# Editing a minibinder against a mycobacterial CbiX family protein

The target was a CbiX family protein from Mycobacterium.

Target sequence: MILAAAGTSNDRAHADLHTARTFLSTLTGSHVELAFAATGGPDVCTAVADARRMGARRVVVVSYLLAEGLFQERLRACGADLVTPPLGEHPGLARLIAGRFRGAIRRRLGSRRMQRMPN

Starting binder: SDFLFERFLRSSPSVQVRTLRIFQKVMGDEEKWAEMVRDFIEYFELEGDTEKAEALKKFLAEATA

All structures and binding effects described here were computed, not measured.

## The binder's second helix and its neighbours

The I22→F variant's predicted affinity sank below that of the starting design. I22, in the binder's second helix, had rested against target loop residue G88. With phenylalanine there, the binder shifted, and the new ring lay against the target's own T19 and F23. Binder F3 also lost its contacts with target A5 and A13 and its backbone hydrogen bond to D16, so the displacement may explain the loss. The start remained the working design.

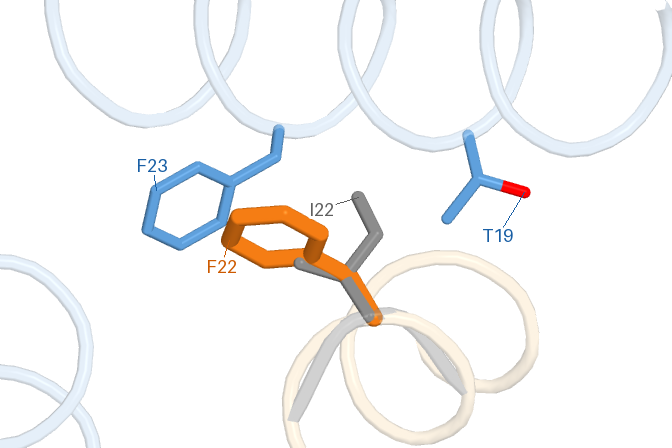
I22→F beside target T19 and F23, with the old binder laid onto the new pose, the old side chain in gray, the new one in orange and target residues in blue. The close-ups each come from a single predicted structure, whose polar contacts are dashed; some don't hold up in repeat predictions, and the text doesn't count them.

With T19→V in place, the binder roughly matched the working design in predicted binding. Threonine and valine are similar in shape, and both met target L66 from the second helix, which suggested that the hydroxyl added little. The edit was not kept.

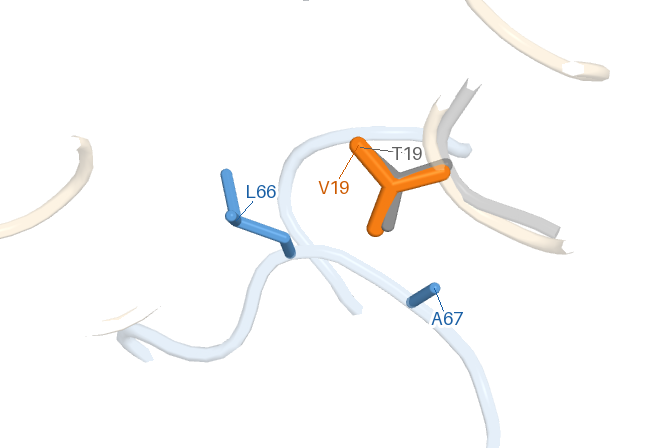
T19→V beside target L66 and A67.

E6→Q + Y43→F left the binder about as sticky toward the target as before, by prediction. In the first helix, Q6 only grazed target R108, where E6 had formed a salt bridge. In the third, F43 kept the tyrosine's contacts with target I105 and R108 and added R112. Either the salt bridge and hydroxyl were dispensable or the changes offset each other. Neither edit was kept.

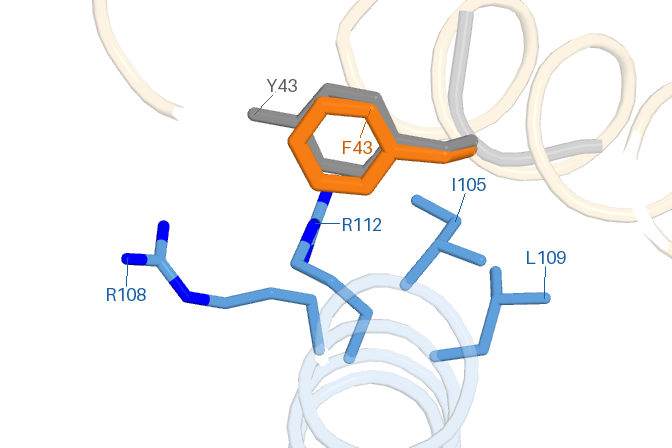
Y43→F among target I105, R108, L109 and R112.

Bearing F23→H, the binder was predicted to bind more strongly. Histidine lay against the same helical target residues as the phenylalanine had: I97, A98 and F101. Next door, binder I22 moved from target G88 to E89, while binder L4 lost touch with target L87. A smaller, more polar ring may have let the second helix settle differently, but the contacts did not explain the gain. This variant became the working design.

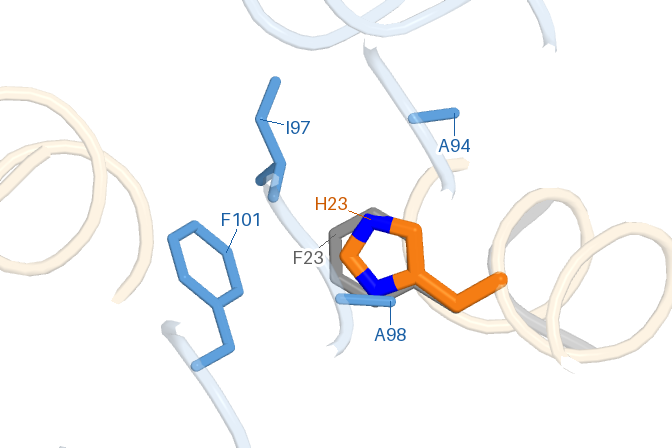
F23→H among target A94, I97, A98 and F101.

Given I22→F on this new background, the variant was expected to fall short of the working design. The ring kept the isoleucine's contact with target E89 and also reached P91 and A94, at the start of a target helix. Nothing in these contacts accounted for the decline, a reminder that touching more of the target need not improve a design. I22 stayed.

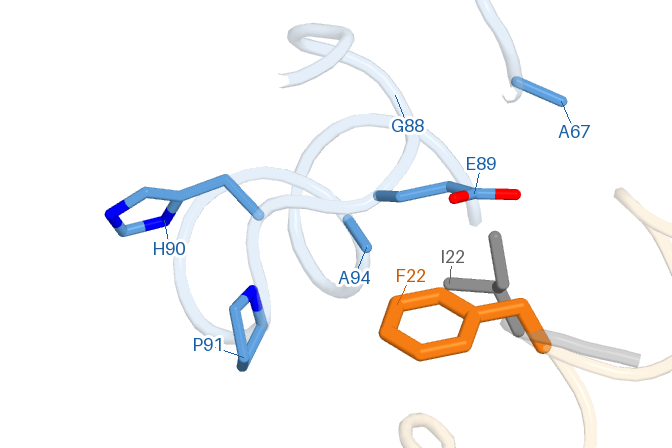
I22→F near target G88, E89, P91 and A94.

## The outer helices and the target's arginines

The modelled affinity of F5→V + R7→Y + L46→Q dropped below the working design's. In the first helix, F5 had spanned target F101, A104, I105 and R108, whereas the shorter valine reached only F101 and A104. Y7 added target L65 and L66 to the arginine's contact with A6. In the third helix, Q46 still hydrogen-bonded to target R112 but lacked the leucine's packing against it. Lost hydrophobic coverage was a plausible cause, though no edit was isolated, and all were dropped.

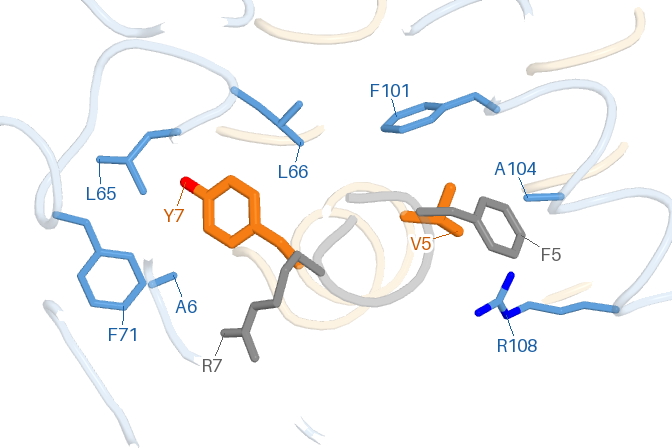
F5→V and R7→Y with target A6, L65, L66, F101, A104 and R108.

With T19→V retried alongside H23, the binder again performed about as well as the working design in the predictions. T19 now only skimmed target L66, A67 and F101, and valine made firmer contact with L66. That closer fit brought no evident benefit, so threonine stayed.

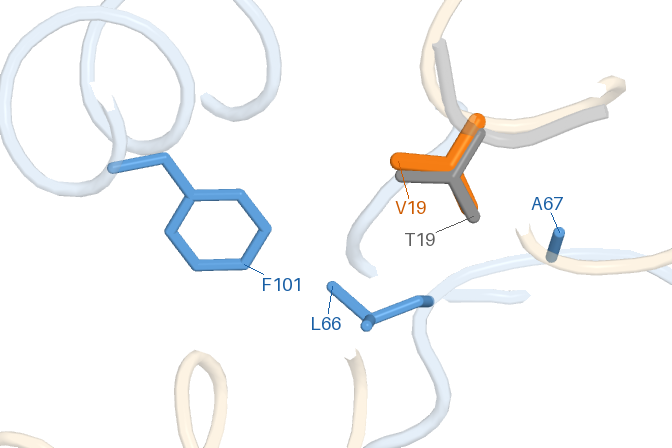
T19→V near target L66, A67 and F101.

E6→N + E42→M + Y43→E made the binder neither clearly more nor less sticky in the model. N6 gave up the salt bridge to target R108. In the third helix, M42 gave up the one to R113 while staying against L109. E43, however, paired with both target R108 and R112 and still touched I105. Glutamate suits such an arginine-rich surface, and its new pairings may have offset the losses. The working design was unchanged.

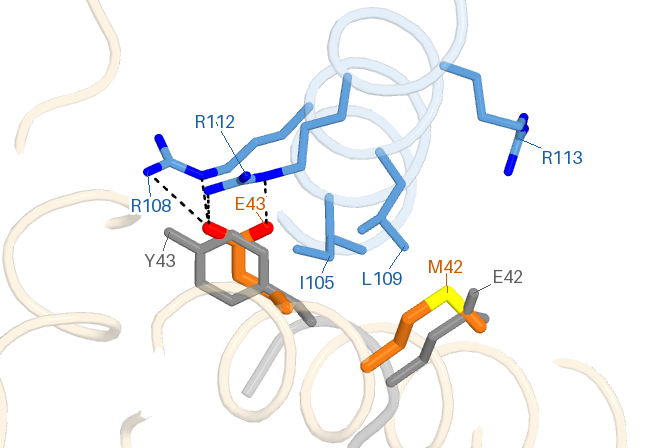
Y43→E and E42→M with target I105, R108, L109, R112 and R113.

Carrying F5→K + Y43→F, the binder was predicted to bind far less strongly. It could no longer be placed reliably on the target, so there were no new contacts to read. Y43→F had been tolerated in an earlier combination, which cast suspicion on the lysine. It would bring a positive charge to the largely nonpolar patch of target F101, A104 and I105, right beside positive R108. Both edits were discarded.

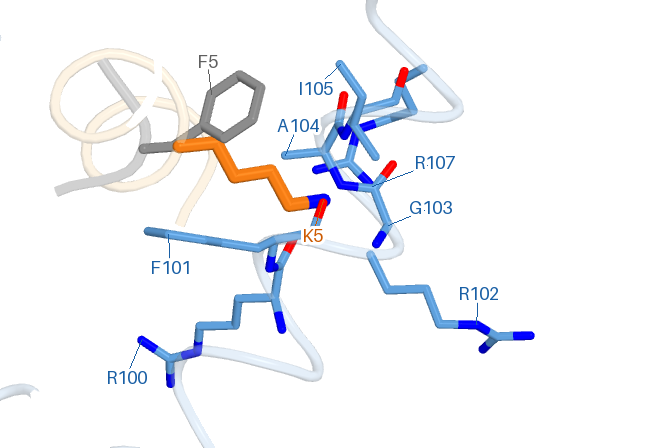
F5→K near target F101, A104, I105 and R107, with the variant laid onto the earlier design's pose.

Given E6→D, the variant was expected to roughly equal the working design in binding. The shorter acid still formed the salt bridge with target R108. Together with the glutamine and asparagine variants, this suggested that position 6 was fairly permissive. E6 was retained.

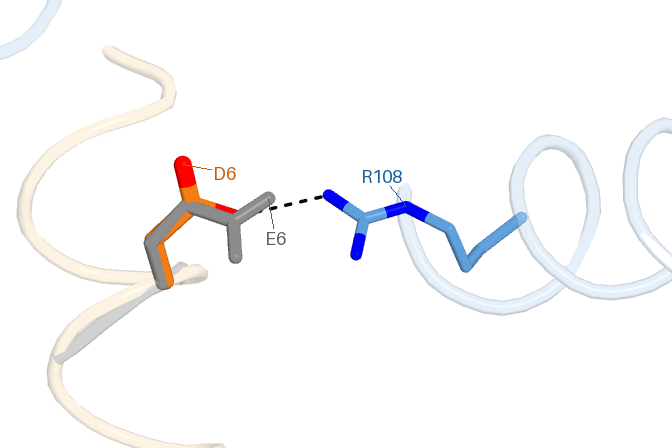
E6→D beside target R108.

The E47→D variant's computed affinity fell far below the working design's. Here too the aspartate kept its salt bridge, this time from the third helix to target R112. Elsewhere, binder Y43 gained contact with R112 and binder V26 lost target P91, which hardly explained so large a drop. Aspartate's shorter reach or weaker preference for helices may have mattered, though the same swap had been tolerated at position 6. E47 stayed.

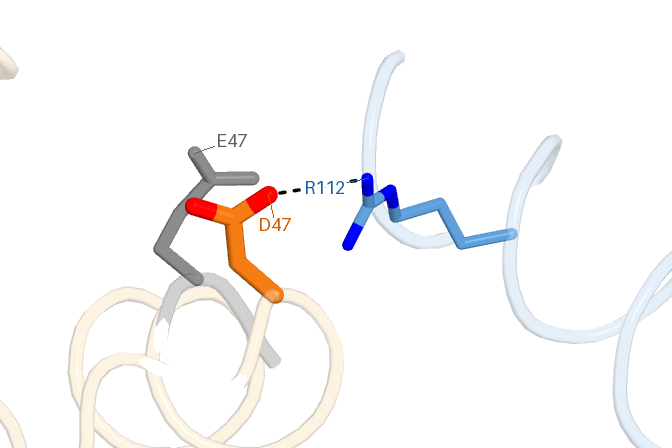
E47→D beside target R112.

## The target's loops

With L4→F + R7→E + V15→T in place, the binder outperformed the working design in predicted binding. From the first helix, L4 had sat in a hydrophobic site formed by target loop residues Y64 and L66 and helical I97 and F101. Phenylalanine kept those partners and extended to L65. E7 merely brushed target A6, which the arginine had lain against, and T15, like the valine before it, stayed at the fringe near target A67.

Fuller filling of the hydrophobic site was the most natural explanation, although R7→E also made the binder more negative against an arginine-rich target. The credit could not be divided, and all three edits entered the working design.

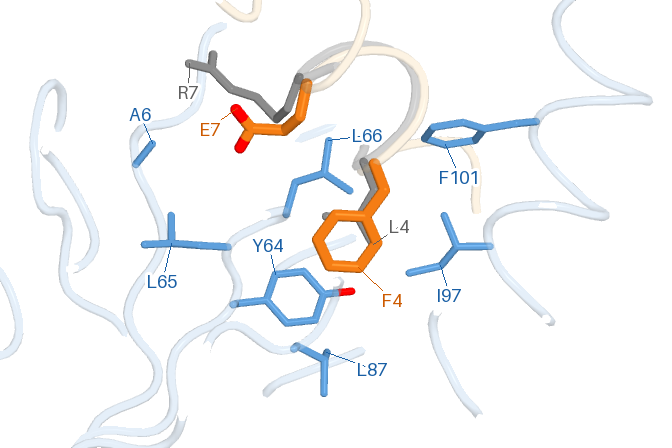
L4→F and R7→E with target A6, Y64, L65, L66, I97 and F101.

R18→L + E42→L rendered the binder far less sticky, according to the model. R18, in the second helix, had lain along target E68 and formed a salt bridge with E89. Leucine touched A67 and E68 but could not pair with an acid. L42 likewise stayed against target L109 and lost the bridge to R113. Since that bridge had been given up without evident cost in the E42→M combination, R18 was the likelier source of the drop, though it was not tested alone. Neither edit was kept.

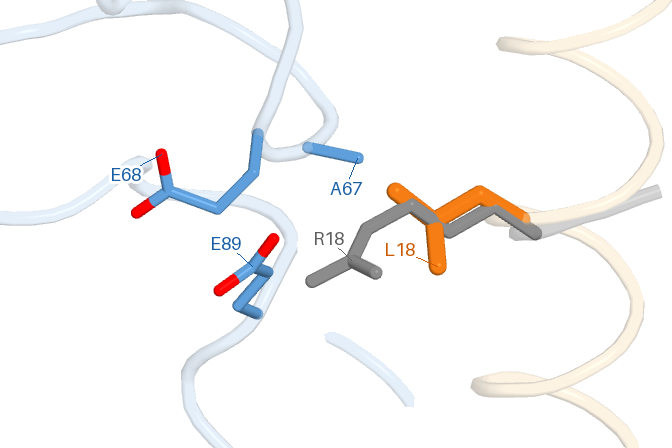
R18→L beside target A67, E68 and E89.

Bearing F4→V + E7→Q + V26→I, the binder was predicted to attach much more weakly. V4 reached only target L66 and F101, letting go of Y64, L65 and I97, and neighbouring binder F3 lost target A13 and L17. Q7 remained peripheral. In the second helix, I26 kept target A94 and R95 but lost P91. The result fitted a need for bulk at position 4, without ruling out the other edits as causes. The working design stood.

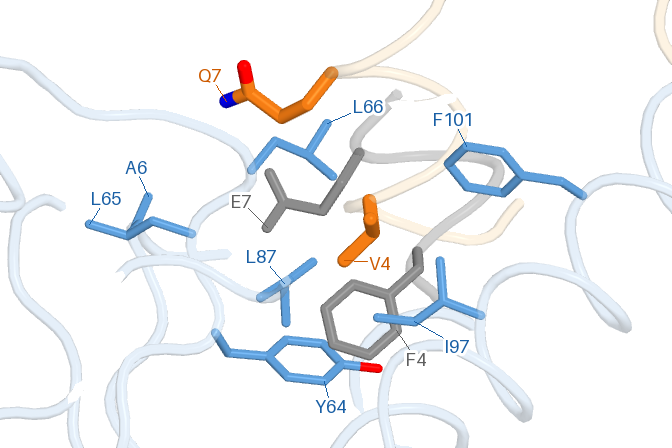
F4→V and E7→Q with target A6, Y64, L65, L66, I97 and F101.

Given T19→V + I22→F, the variant was expected to surpass the working design in binding. F22 extended from target E89 to P91 and A94, just as it had in the earlier H23 background. V19 only grazed target L66, A67 and F101, where threonine had rested against L66, and binder R18 gained contact with target A67.

Tried separately on earlier designs, the valine had been neutral and the phenylalanine unfavorable in the predictions. Positions 19 and 22 lie about a helical turn apart and may have accommodated each other, or the edits adopted in between may have changed what fitted. The contacts did not distinguish these possibilities. Both edits joined the working design.

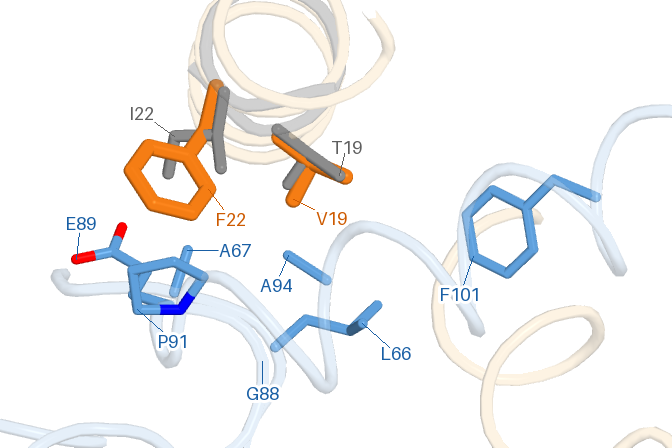
I22→F and T19→V with target L66, A67, E89, P91, A94 and F101.

## Along the target's long helix

The predicted affinity of E6→A + K32→I + L46→A sank far below the working design's. A6 lost the salt bridge to target R108 and had no stable partner. In the third helix, I32 stayed against target R102 while removing a like-charge encounter, which should in principle have helped. A46 hardly reached target R112, whereas leucine had lain against R112 and R116, with a backbone hydrogen bond to R112. Given the earlier tolerance at position 6, losing the leucine was a reasonable suspect, but an unproven one. The edits were dropped.

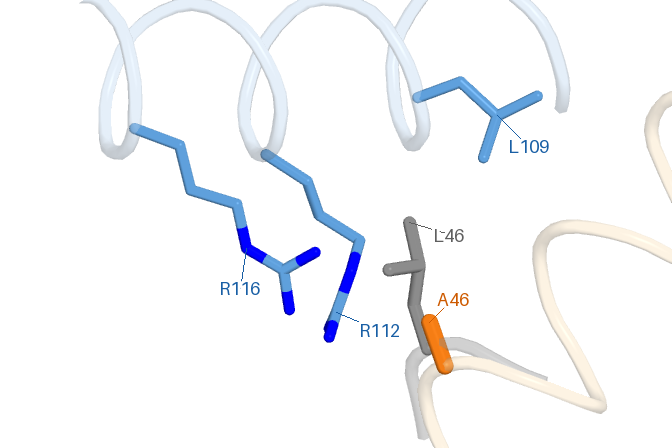
L46→A near target L109, R112 and R116.

With L9→E + R10→K + D39→G in place, the binder badly underperformed the working design in the predictions, and no trustworthy bound arrangement emerged. In the first helix, L9 had only skimmed target R108, while R10 had hydrogen-bonded to the backbone of target G7. D39 had lain against target I105 and L109. Glycine would remove that contact and might loosen the third helix, but the effects could not be separated. None was kept.

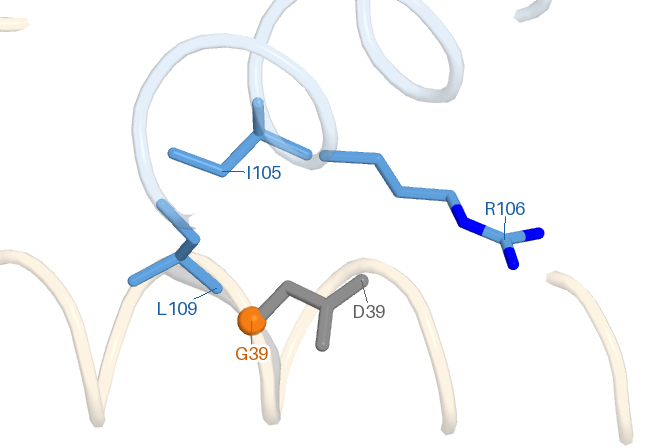
D39→G near target I105, R106 and L109, with the variant laid onto the earlier design's pose.

F5→Q made the binder far less sticky by prediction, again leaving it without a dependable position on the target. This edit came alone, so it tied the loss to position 5. Glutamine is polar and flexible, and it probably could not replace a broad ring lying across target F101, A104, I105 and R108. That reading also fitted the valine and lysine variants. F5 stayed.

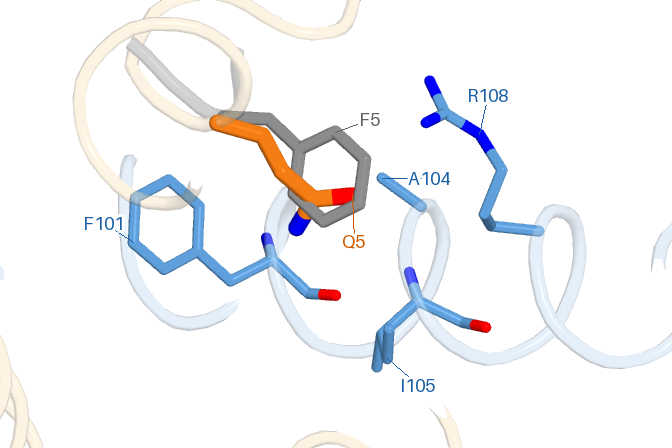
F5→Q near target F101, A104, I105 and R108, with the variant laid onto the earlier design's pose.

Bearing F8→L + E35→Q, the binder was predicted to bind much less strongly. In the first helix, L8 kept the phenylalanine's contact with target F101 and added L66. In the third, Q35 lost the salt bridge to target R102 and found no lasting replacement. That could have left binder K32 facing R102 with less negative charge nearby, although losing the ring at position 8 may also have mattered. Both edits were dropped.

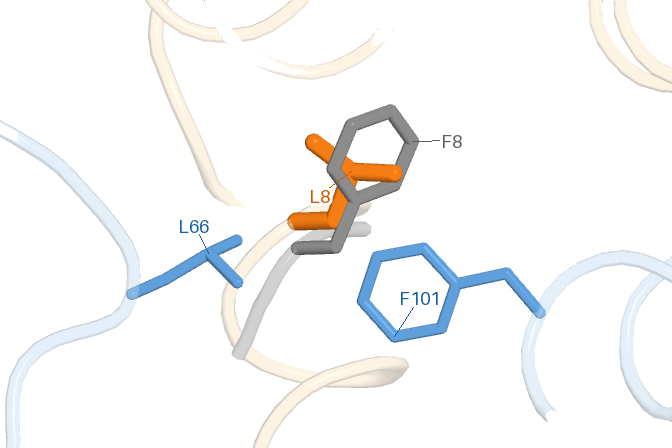
F8→L beside target L66 and F101.

## What the target wants from a binder

The best design came from the T19→V + I22→F variant and carried L4→F + R7→E + V15→T + T19→V + I22→F + F23→H relative to the start. Its predicted binding was far better than the starting design's, and its interface was modelled with confidence.

Best design: SDFFFEEFLRSSPSTQVRVLRFHQKVMGDEEKWAEMVRDFIEYFELEGDTEKAEALKKFLAEATA

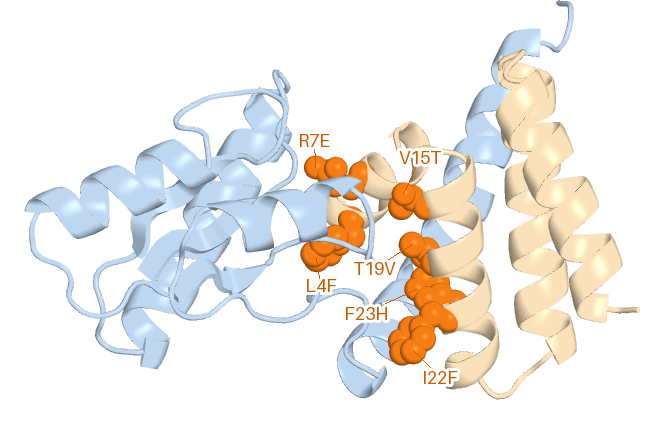
The whole complex, with the target in pale blue, the binder in pale orange and side chains that differ from the start as orange spheres.

The predictions favored large hydrophobic side chains around target F101, which binder F4, F5, F8, H23, M36 and F40 all touched. The clearest case was phenylalanine at position 5, since every smaller or polar replacement came with a loss. Phenylalanine also looked preferable at position 4, between the target's Y64–L66 loop and its long helix. In the second helix, the models preferred histidine at 23, and favored phenylalanine at 22 only alongside V19 in the later background.

Around that core, the predictions favored complementary charges: binder E47 at target R112 and, on less direct evidence, binder R18 at target E89 and binder E35 at target R102. They also leaned toward keeping binder L46 against target R112 and R116. Positions 6 and 43 allowed more variety.

The models argued against a small, polar or positive residue at position 5 and against shortening E47. More tentatively, they disfavored shrinking position 4 or 46, neutralizing R18 or E35, and putting glycine into the third helix.